# Side-chain variants of a minibinder against a DoxX family protein

An arginine surrounded by nonpolar side chains stood out in the binding site of the target, a DoxX family protein from Micrococcales. The rest of the site was mostly helical, with a pair of lysines toward one end.

Target sequence: MSKKQTVLRTGLGTLFIGAGIIQATHREFFTALVPEQIAEHGDRVQGAATVALTGIGASFLIPPLNPIARWAATIMLAGTLPAAIDQLRNPEVTEKLGIPTSVVALRIPAQVLVIIGAWYATRKSR

Starting 70-residue minibinder: GIFEAVKSVFIKVAKVIVDRLKGRNPILGKIAQFFLDQLKNTDNPFLVQTYFELIIAVYVLDDDDDDDHD

In silico complex, binder last:
């Protein structure tokens, strides 16, 4: 396994677990970012996402779970792309929360790259 | 608190990534360092999370393992 794969797995595990913890401790903040279309269930959606993120992070750090990690991360990141697009279309929501529109815009390509990284980090190197 | 502990871990891991990038690709290293600097200078939970994600994304762009020749 290459050094890059090891660093990426550690980074991805840290990202997802840390995100889960951050969102659990700032639940109201992150619930405010749930798209209006599903805002009625925003608290449940945010709670489920928090648990899922933490579990995905753990799966990157446990090698037998890496095949699960790559798919779960792909689904999670791809599934949150509509929320990122909604945030770009409604900049007043993100601006009110202190989030620059440029950062929201960077999230979209960043999430694609992180998906690519998740598949790279979990492939067997031989 | 716990947020500050997570932010500290993010900074620690990000620093490993940035240092590795600087040794391999100065341009990507500078970009990653910029995101790390922004991460250190904010307490916004979304920005802390997103800047760390951006550092990882920059690391994915690094072409240090495009083959298994070694």
């Amino acid at each position: 396994m290459s050094k890059k794969q090891t660093v990426l797995r550690t980074g991805l595990g840290t990202l997802f677990i840390g995100a889960g913890i951050i969102q659990a401790t700032h639940r109201e903040f992150f619930t405010a970012l749930v798209p209006e279309q599903i805002a009625e269930h925003g608290d449940r959606v945010q709670g489920a996402a928090t648990v899922a993120l933490t579990g995905i992070g753990a799966s990157f750090l446990i090698p037998p779970l890496n095949p699960i990690a790559r798919w779960a991360a792909t689904i999670m990141l791809a599934g949150t792309l509509p929320a990122a697009i909604d945030q770009l279309r409604n900049p007043e929501v993100t601006e009110k929360l202190g989030i620059p529109t440029s950062v929201v815009a960077l999230r979209i390509p960043a999430q694609v790259l992180v998906i690519i990284g998740a598949w790279y980090a979990t492939r067997k190197s031989r | 608190g716990i947020f500050e502990a997570v932010k500290s871990v993010f900074i620690k891991v990000a620093k490993v990534i940035v240092d590795r990038l600087k040794g391999r690709n100065p341009i990507l290293g500078k970009i990653a360092q910029f995101f790390l600097d922004q991460l250190k200078n904010t307490d916004n939970p979304f920005l802390v999370q997103t800047y760390f994600e951006l550092i990882i994304a920059v690391y994915v762009l690094d072409d240090d393992d495009d083959d298994d020749h070694d």

All structures were computed, and each effect was derived by comparing predicted interfaces rather than by measurement.

In the starting model, binder helix 1 lay along the target's first helix, while binder helix 3 ran between that helix and the one bearing the arginine, R107. Each variant was made from the incumbent, the best binder up to that point.

## 1. I2P/D63I

Introduced into the starting design, I2P/D63I produced a predicted gain in binding, and the variant became the incumbent. At the start of helix 1, where proline is readily accommodated, P2 kept contact with target T25 but gave up I21. In the loop after helix 3, I63 grazed target K4, whereas aspartate had had no steady partner. Binder R20 also no longer lay near target K3. Relief of that repulsion may have helped, but neither mutation was tested alone.

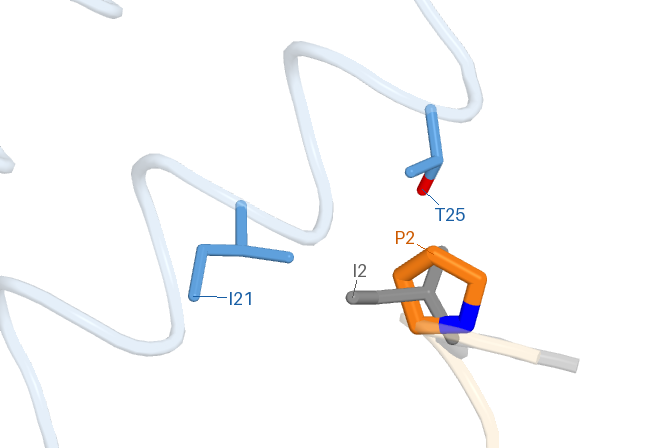
I2P beside target I21 and T25, with the old side chain in gray, the new one in orange and target residues in blue. In every panel, a dashed line is a polar contact in that particular model; the text follows the consensus of the predictions, so the two can differ.

## 2. F35W/D62P/I63R

Predicted binding to the target, given F35W/D62P/I63R, stayed level, and the incumbent was retained. Each new residue did much the same job as the old: W35 in helix 2 rested on target L106, P62 kept a backbone hydrogen bond with target K4, and R63 brushed that lysine. The larger ring at position 35 found no additional partner.

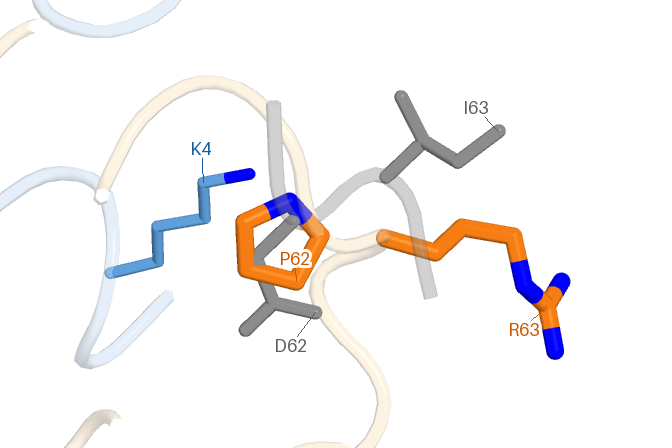
D62P and I63R beside target K4.

## 3. F10R/F46E/H69D

Here F10R/F46E/H69D lowered predicted binding and was discarded. In helix 3, E46 formed a salt bridge with target R107 but lost the phenylalanine's contacts with target F30 and L33. In helix 1, R10 hydrogen-bonded to the backbone of target L15 while losing T14 and I22. H69D removed a hydrogen bond to target R123. The new polar interactions probably did not repay the lost packing and the cost of burying charges.

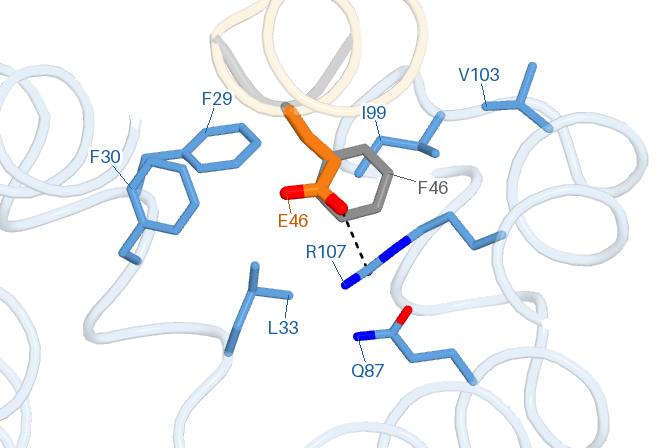
F46E among target F29, F30, L33, I99 and R107.

## 4. G1S/V6T/D68Y

Added to the incumbent, G1S/V6T/D68Y produced a gain in modelled binding, and all three mutations were carried forward. In helix 4, Y68 made a backbone hydrogen bond with target R123, where aspartate had made no stable contact, and neighbouring D67 settled against target Y120. T6 kept target G18 and I22 but lost I21, and S1 stayed off the interface. Closer engagement of the binder's tail was a plausible, though not isolated, cause.

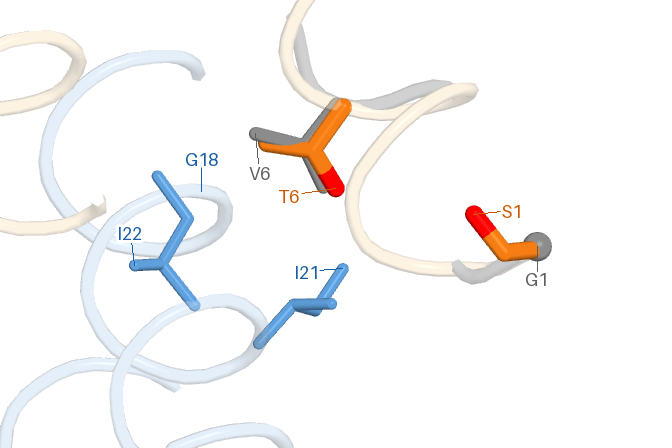
V6T and G1S with target G18, I21 and I22.

## 5. F46W/A57L

With F46W/A57L, computed binding dropped, so the incumbent stood. W46 kept the phenylalanine's partners and also reached target V103 and V104, while L57, further along helix 3, touched target A110 and L113 as alanine had. However, binder T50 and Y51 lost their packing against target V103. The extra bulk may have displaced a helix that already fitted closely.

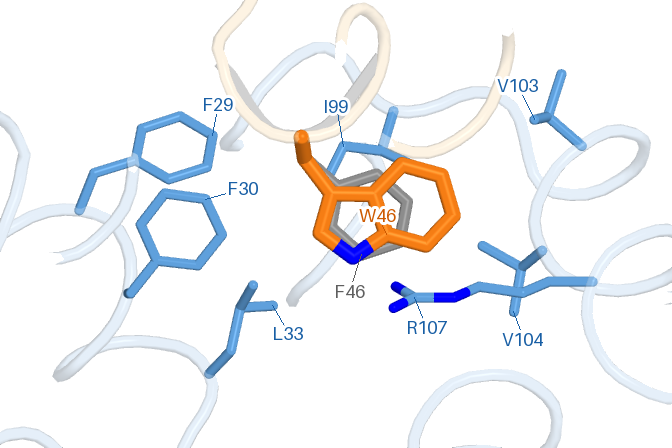
F46W among target F29, F30, L33, I99, V103, V104 and R107.

## 6. I17A/E53S/D70A

Here I17A/E53S/D70A weakened predicted binding and was not kept. Binder E53, in the middle of helix 3, had formed a salt bridge with target R107; serine retained only the contact with target L15. The alanines at 17 and 70 gave up light contacts with target V7 and R123, respectively, and binder Y68 lost its backbone hydrogen bond. Leaving the arginine without its acidic partner was a likely contributor.

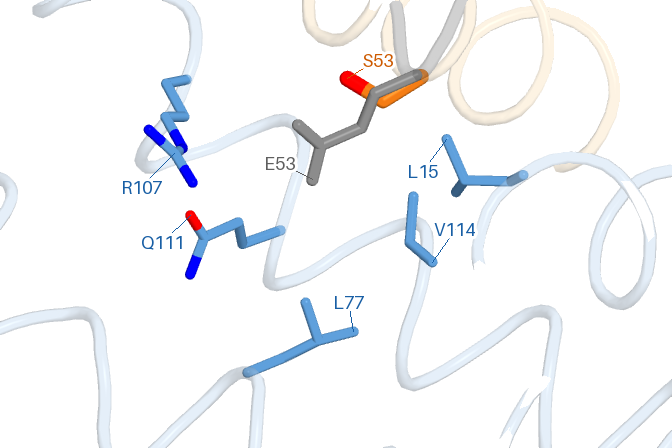
E53S with target L15, L77, R107, Q111 and V114.

## 7. I17L/R20E/I27E

Introduced into the incumbent, I17L/R20E/I27E yielded a predicted gain in binding, and this variant took its place. In helix 1, L17 packed against target V7, which isoleucine had only skimmed. E20 kept the arginine's contact with that valine while reversing the charge near target K3 and K4. E27, in helix 2, had no steady partner. Improved packing and a better charge match could both have contributed.

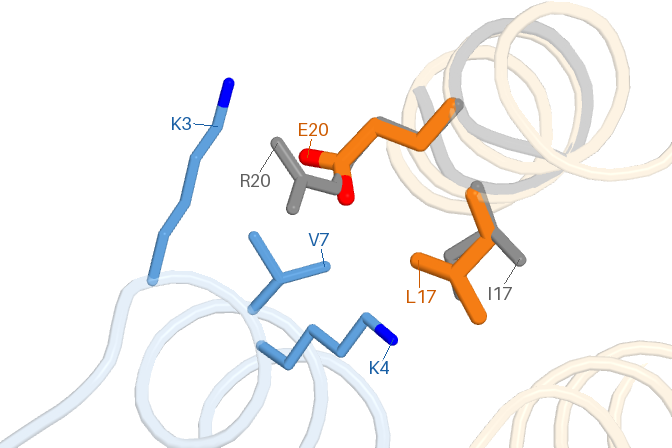
R20E and I17L near target K3, K4 and V7.

## 8. F52H/L61W/D62Q

Modelled binding, given F52H/L61W/D62Q, fell, and the variant was set aside. All three mutations lay in helix 3. The smaller, more polar H52 kept target L15 but lost T14. Q62 gave up both the salt bridge and the backbone hydrogen bond that aspartate had made with target K4. W61 met only target L113, as leucine had, and apparently offered little compensation.

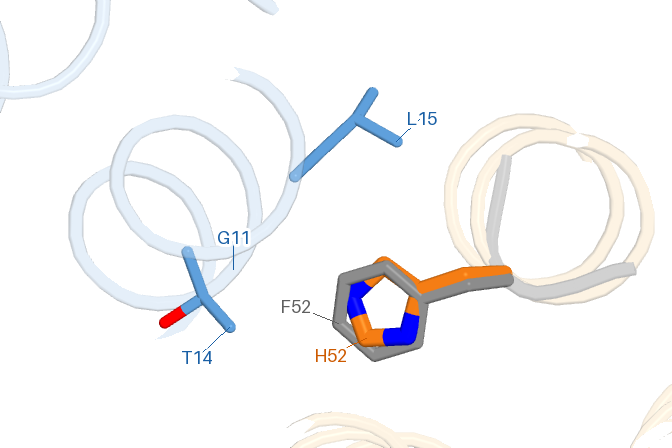
F52H beside target G11, T14 and L15.

## 9. I63T/D67N

Here I63T/D67N reduced predicted binding, leaving the incumbent in place. Binder D67 had tied helix 4 to the target through a salt bridge with K4, packing against Y120 and a backbone hydrogen bond with R123. Asparagine, similar in shape but neutral, kept none of these, and binder Y68 also lost its backbone hydrogen bond. Because T63 still touched target Y120, the missing charge seemed the likelier cause.

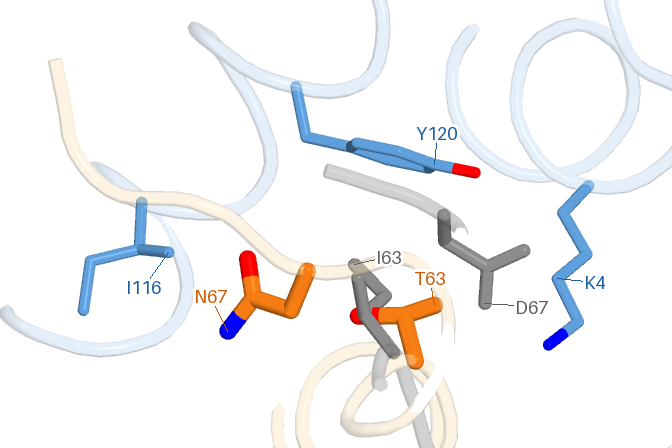
D67N and I63T with target K4, I116 and Y120, the old binder superimposed on the new pose.

## 10. T6V/I63D

Applied to the incumbent, T6V/I63D produced a loss in computed binding and was rejected. Both mutations restored starting residues. V6 regained target I21, but D63 lost the isoleucine's packing against target Y120, and binder D62 and D67 both lost their salt bridges with target K4. This pattern suggested that aspartate at 63 unsettled the adjoining tail, although an effect of V6 could not be excluded.

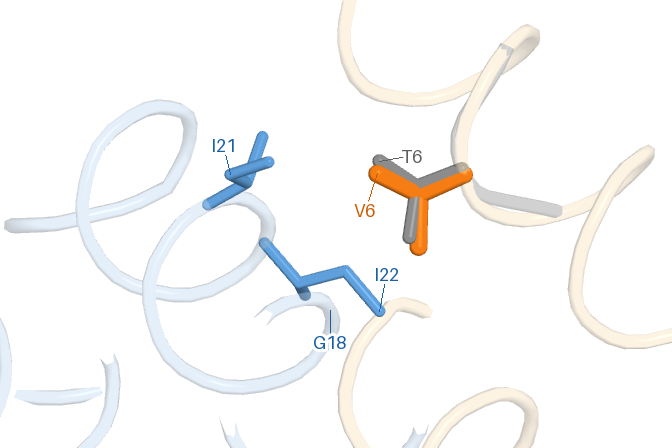
T6V beside target G18, I21 and I22.

## 11. D65Y/D70N

With D65Y/D70N, predicted binding stayed about level, and the incumbent was unchanged. Position 65 in helix 4 had no stable target contact as either residue. At the binder's terminus, N70 exchanged a salt bridge with target R123 for a glancing contact with target R126. That bridge appeared dispensable, as charge pairs at flexible chain ends often are.

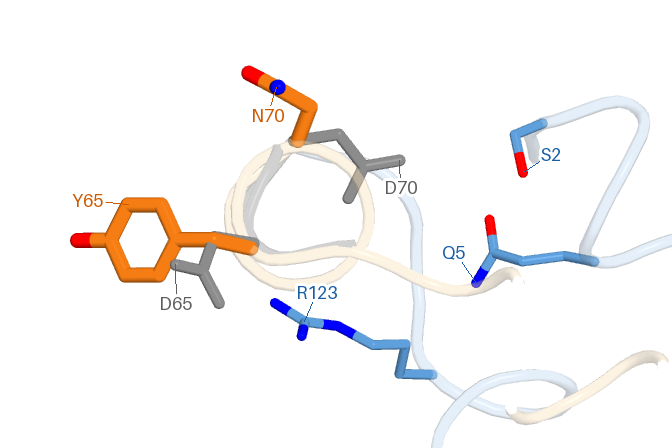
D70N and D65Y with target S2, Q5 and R123.

## 12. P2H/F52S/E53S

Here P2H/F52S/E53S lowered modelled binding and was not adopted. S52 lost target T14 and scarcely reached L15, while S53 again forfeited the salt bridge with target R107. H2 made only faint contact with target I21 and T25. The adjacent serines removed both nonpolar surface and charge pairing from the centre of helix 3, either of which could have explained the decline.

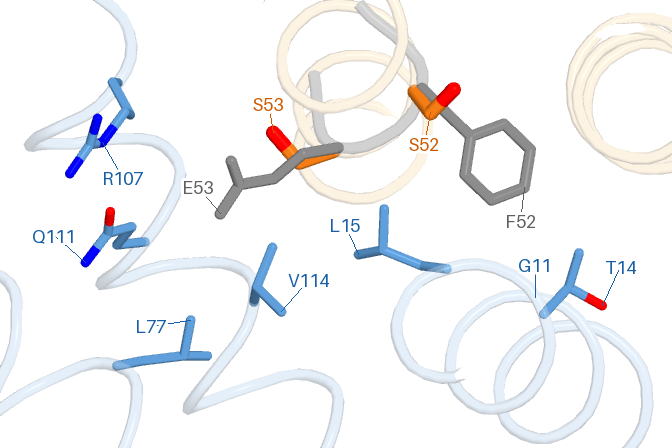
E53S and F52S with target residues including T14, L15 and R107.

## 13. L17I/R24K/V60L

Introduced into the incumbent, L17I/R24K/V60L brought a predicted loss in binding and was dropped. I17 loosened the contact with target V7, and L60, late in helix 3, lost target I116 despite its greater length. K24 in helix 1 disengaged from target K4, removing both packing and a like-charge approach. Binder V13, I56 and Y68 also lost contacts, suggesting that even conservative changes of shape could disturb the wider fit.

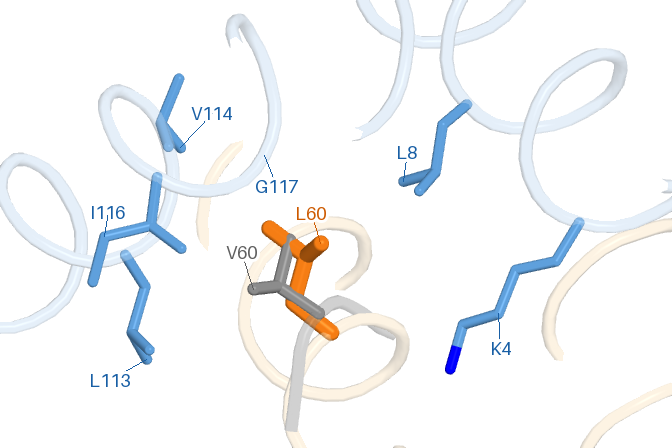
V60L among target L8, L113, I116 and G117.

## 14. E20R/I63D/Y68D

Computed binding, given E20R/I63D/Y68D, declined, and these reversions were not kept. D68 lost the tyrosine's packing against target I116 and Y120, along with its backbone hydrogen bond to target R123. D63 again left target Y120, and binder D62 lost its salt bridge. R20 still touched target V7 but returned positive charge to a basic region. The loosened tail probably accounted for part of the loss.

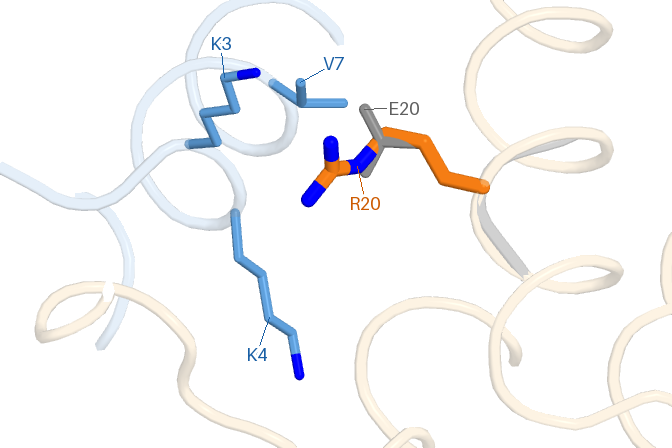
E20R near target K3, K4 and V7.

## 15. I55V/D64A

Here I55V/D64A lowered predicted binding, so the incumbent remained. Neither position 55 in helix 3 nor position 64 in the following loop touched the target steadily before or after, so direct contacts did not explain the result. An indirect effect was possible: binder V13 lost target T14, and binder D67 lost its salt bridge with target K4 and its backbone hydrogen bond with target R123.

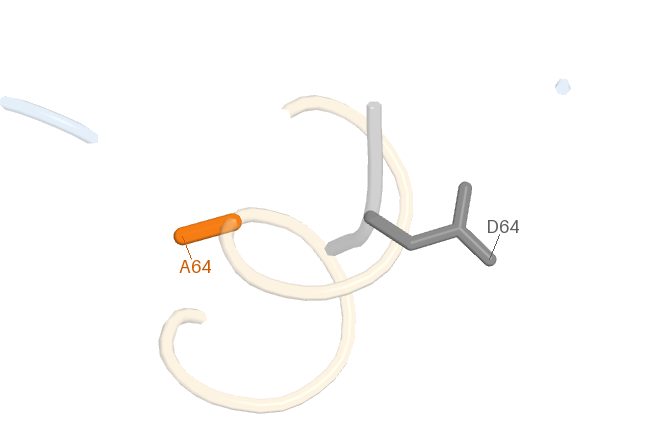
D64A, with the old binder superimposed on the new pose and no target residue near enough to draw.

## 16. F10G/L17M/D62L

Placed in the incumbent, F10G/L17M/D62L produced a loss in modelled binding and was discarded. Binder F10 had covered target T14, L15, G18 and I22; glycine, which also tends to destabilize helices, left only a faint contact with T14. M17 scarcely reached target V7. L62 lay against target K4 without the former salt bridge or backbone hydrogen bond. Any of these changes could have been costly.

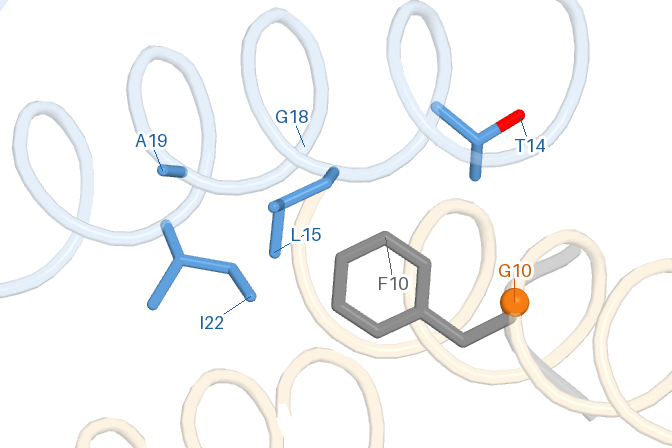
F10G opposite target T14, L15, G18, A19 and I22.

## 17. T6V/E20R/Y68H

Predicted binding, given T6V/E20R/Y68H, dropped, and the incumbent held. H68 kept target Y120 and hydrogen-bonded to target R123 but no longer reached I116. R20 sat near the like charge of target K3, while binder L17 lost target V7 and binder D67 lost its salt bridge. Repulsion and reduced packing may together have outweighed the contact that V6 restored with target I21.

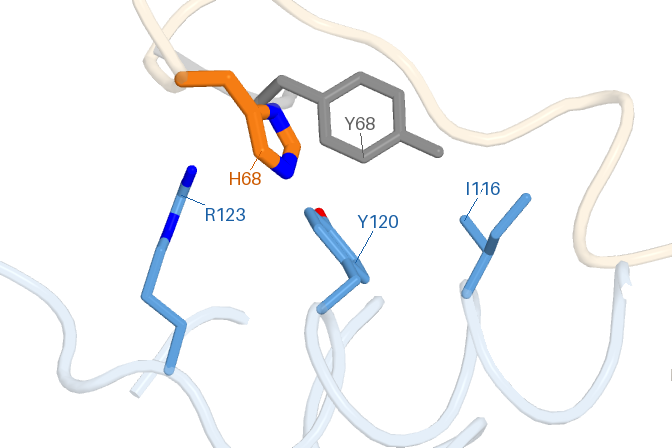
Y68H beside target I116, Y120 and R123.

## 18. P45L/A57E/D67T

Here P45L/A57E/D67T lowered predicted binding sharply and was rejected. E57 placed a carboxylate among nonpolar target A110, L113 and V114, and T67 lost the links to target K4 and R123. At the start of helix 3, L45 newly reached target I22, while binder F10 lost that residue and binder F3 lost target H26. Buried charge, a loosened tail and crowding of helix 1 were all plausible causes.

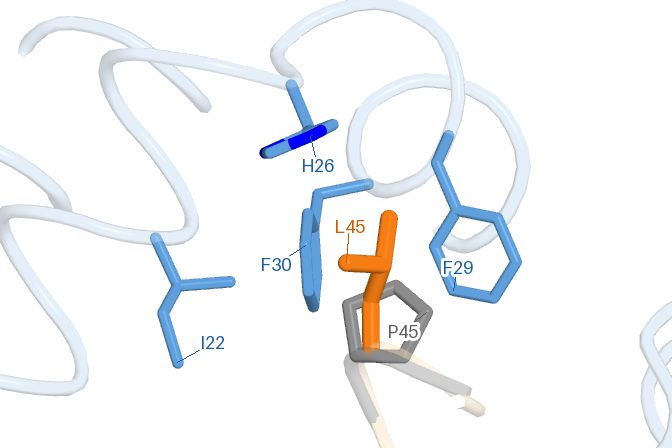
P45L among target I22, H26, F29 and F30.

## The final design and what the target favored

Variant 7 was the best design overall, with predicted binding far better than at the start and a confidently modelled interface. It carried G1S/I2P/V6T/I17L/R20E/I27E/D63I/D68Y.

Final sequence: SPFEATKSVFIKVAKVLVDELKGRNPELGKIAQFFLDQLKNTDNPFLVQTYFELIIAVYVLDIDDDDYHD

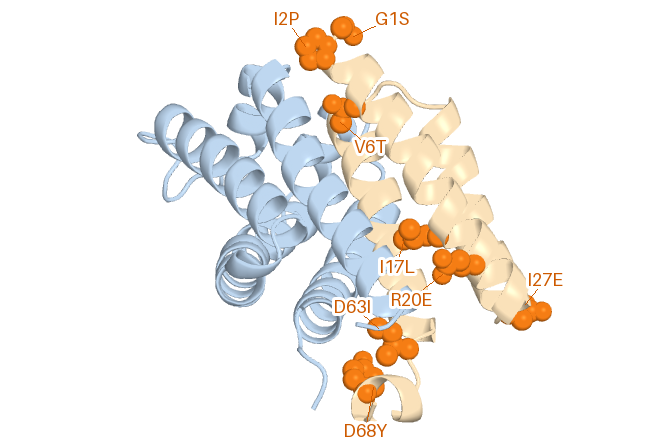
The final complex, with the target in pale blue, the binder in pale orange and side chains that differ from the start as orange spheres.

Because mutations were tested in groups, preferences at single positions remained inferences. The predictions favored a closely fitted nonpolar core: phenylalanines at binder positions 10 and 52 against target T14 and L15, another at 46 among target F29, F30, L33 and I99, and leucine at 17 against target V7. Compact side chains suited binder positions 45, 57 and 60. Hydrogen bonds from binder N44 and Q49 to target L97 and Q23 completed this region but were never tested by mutation.

Around that core, the predictions favored acids facing the target's basic residues: binder E53 with target R107, binder D62 and D67 with target K4, and glutamate over arginine at binder position 20. In the tail, they favored binder I63 and Y68 packed against target Y120. The changes to avoid, by the same predictions, were charges at binder positions 10, 46 or 57, smaller side chains at 10 or 52, extra bulk at 45, 46, 57 or 60, aspartate at 63 or 68, and removal of the acids paired with target R107 and K4.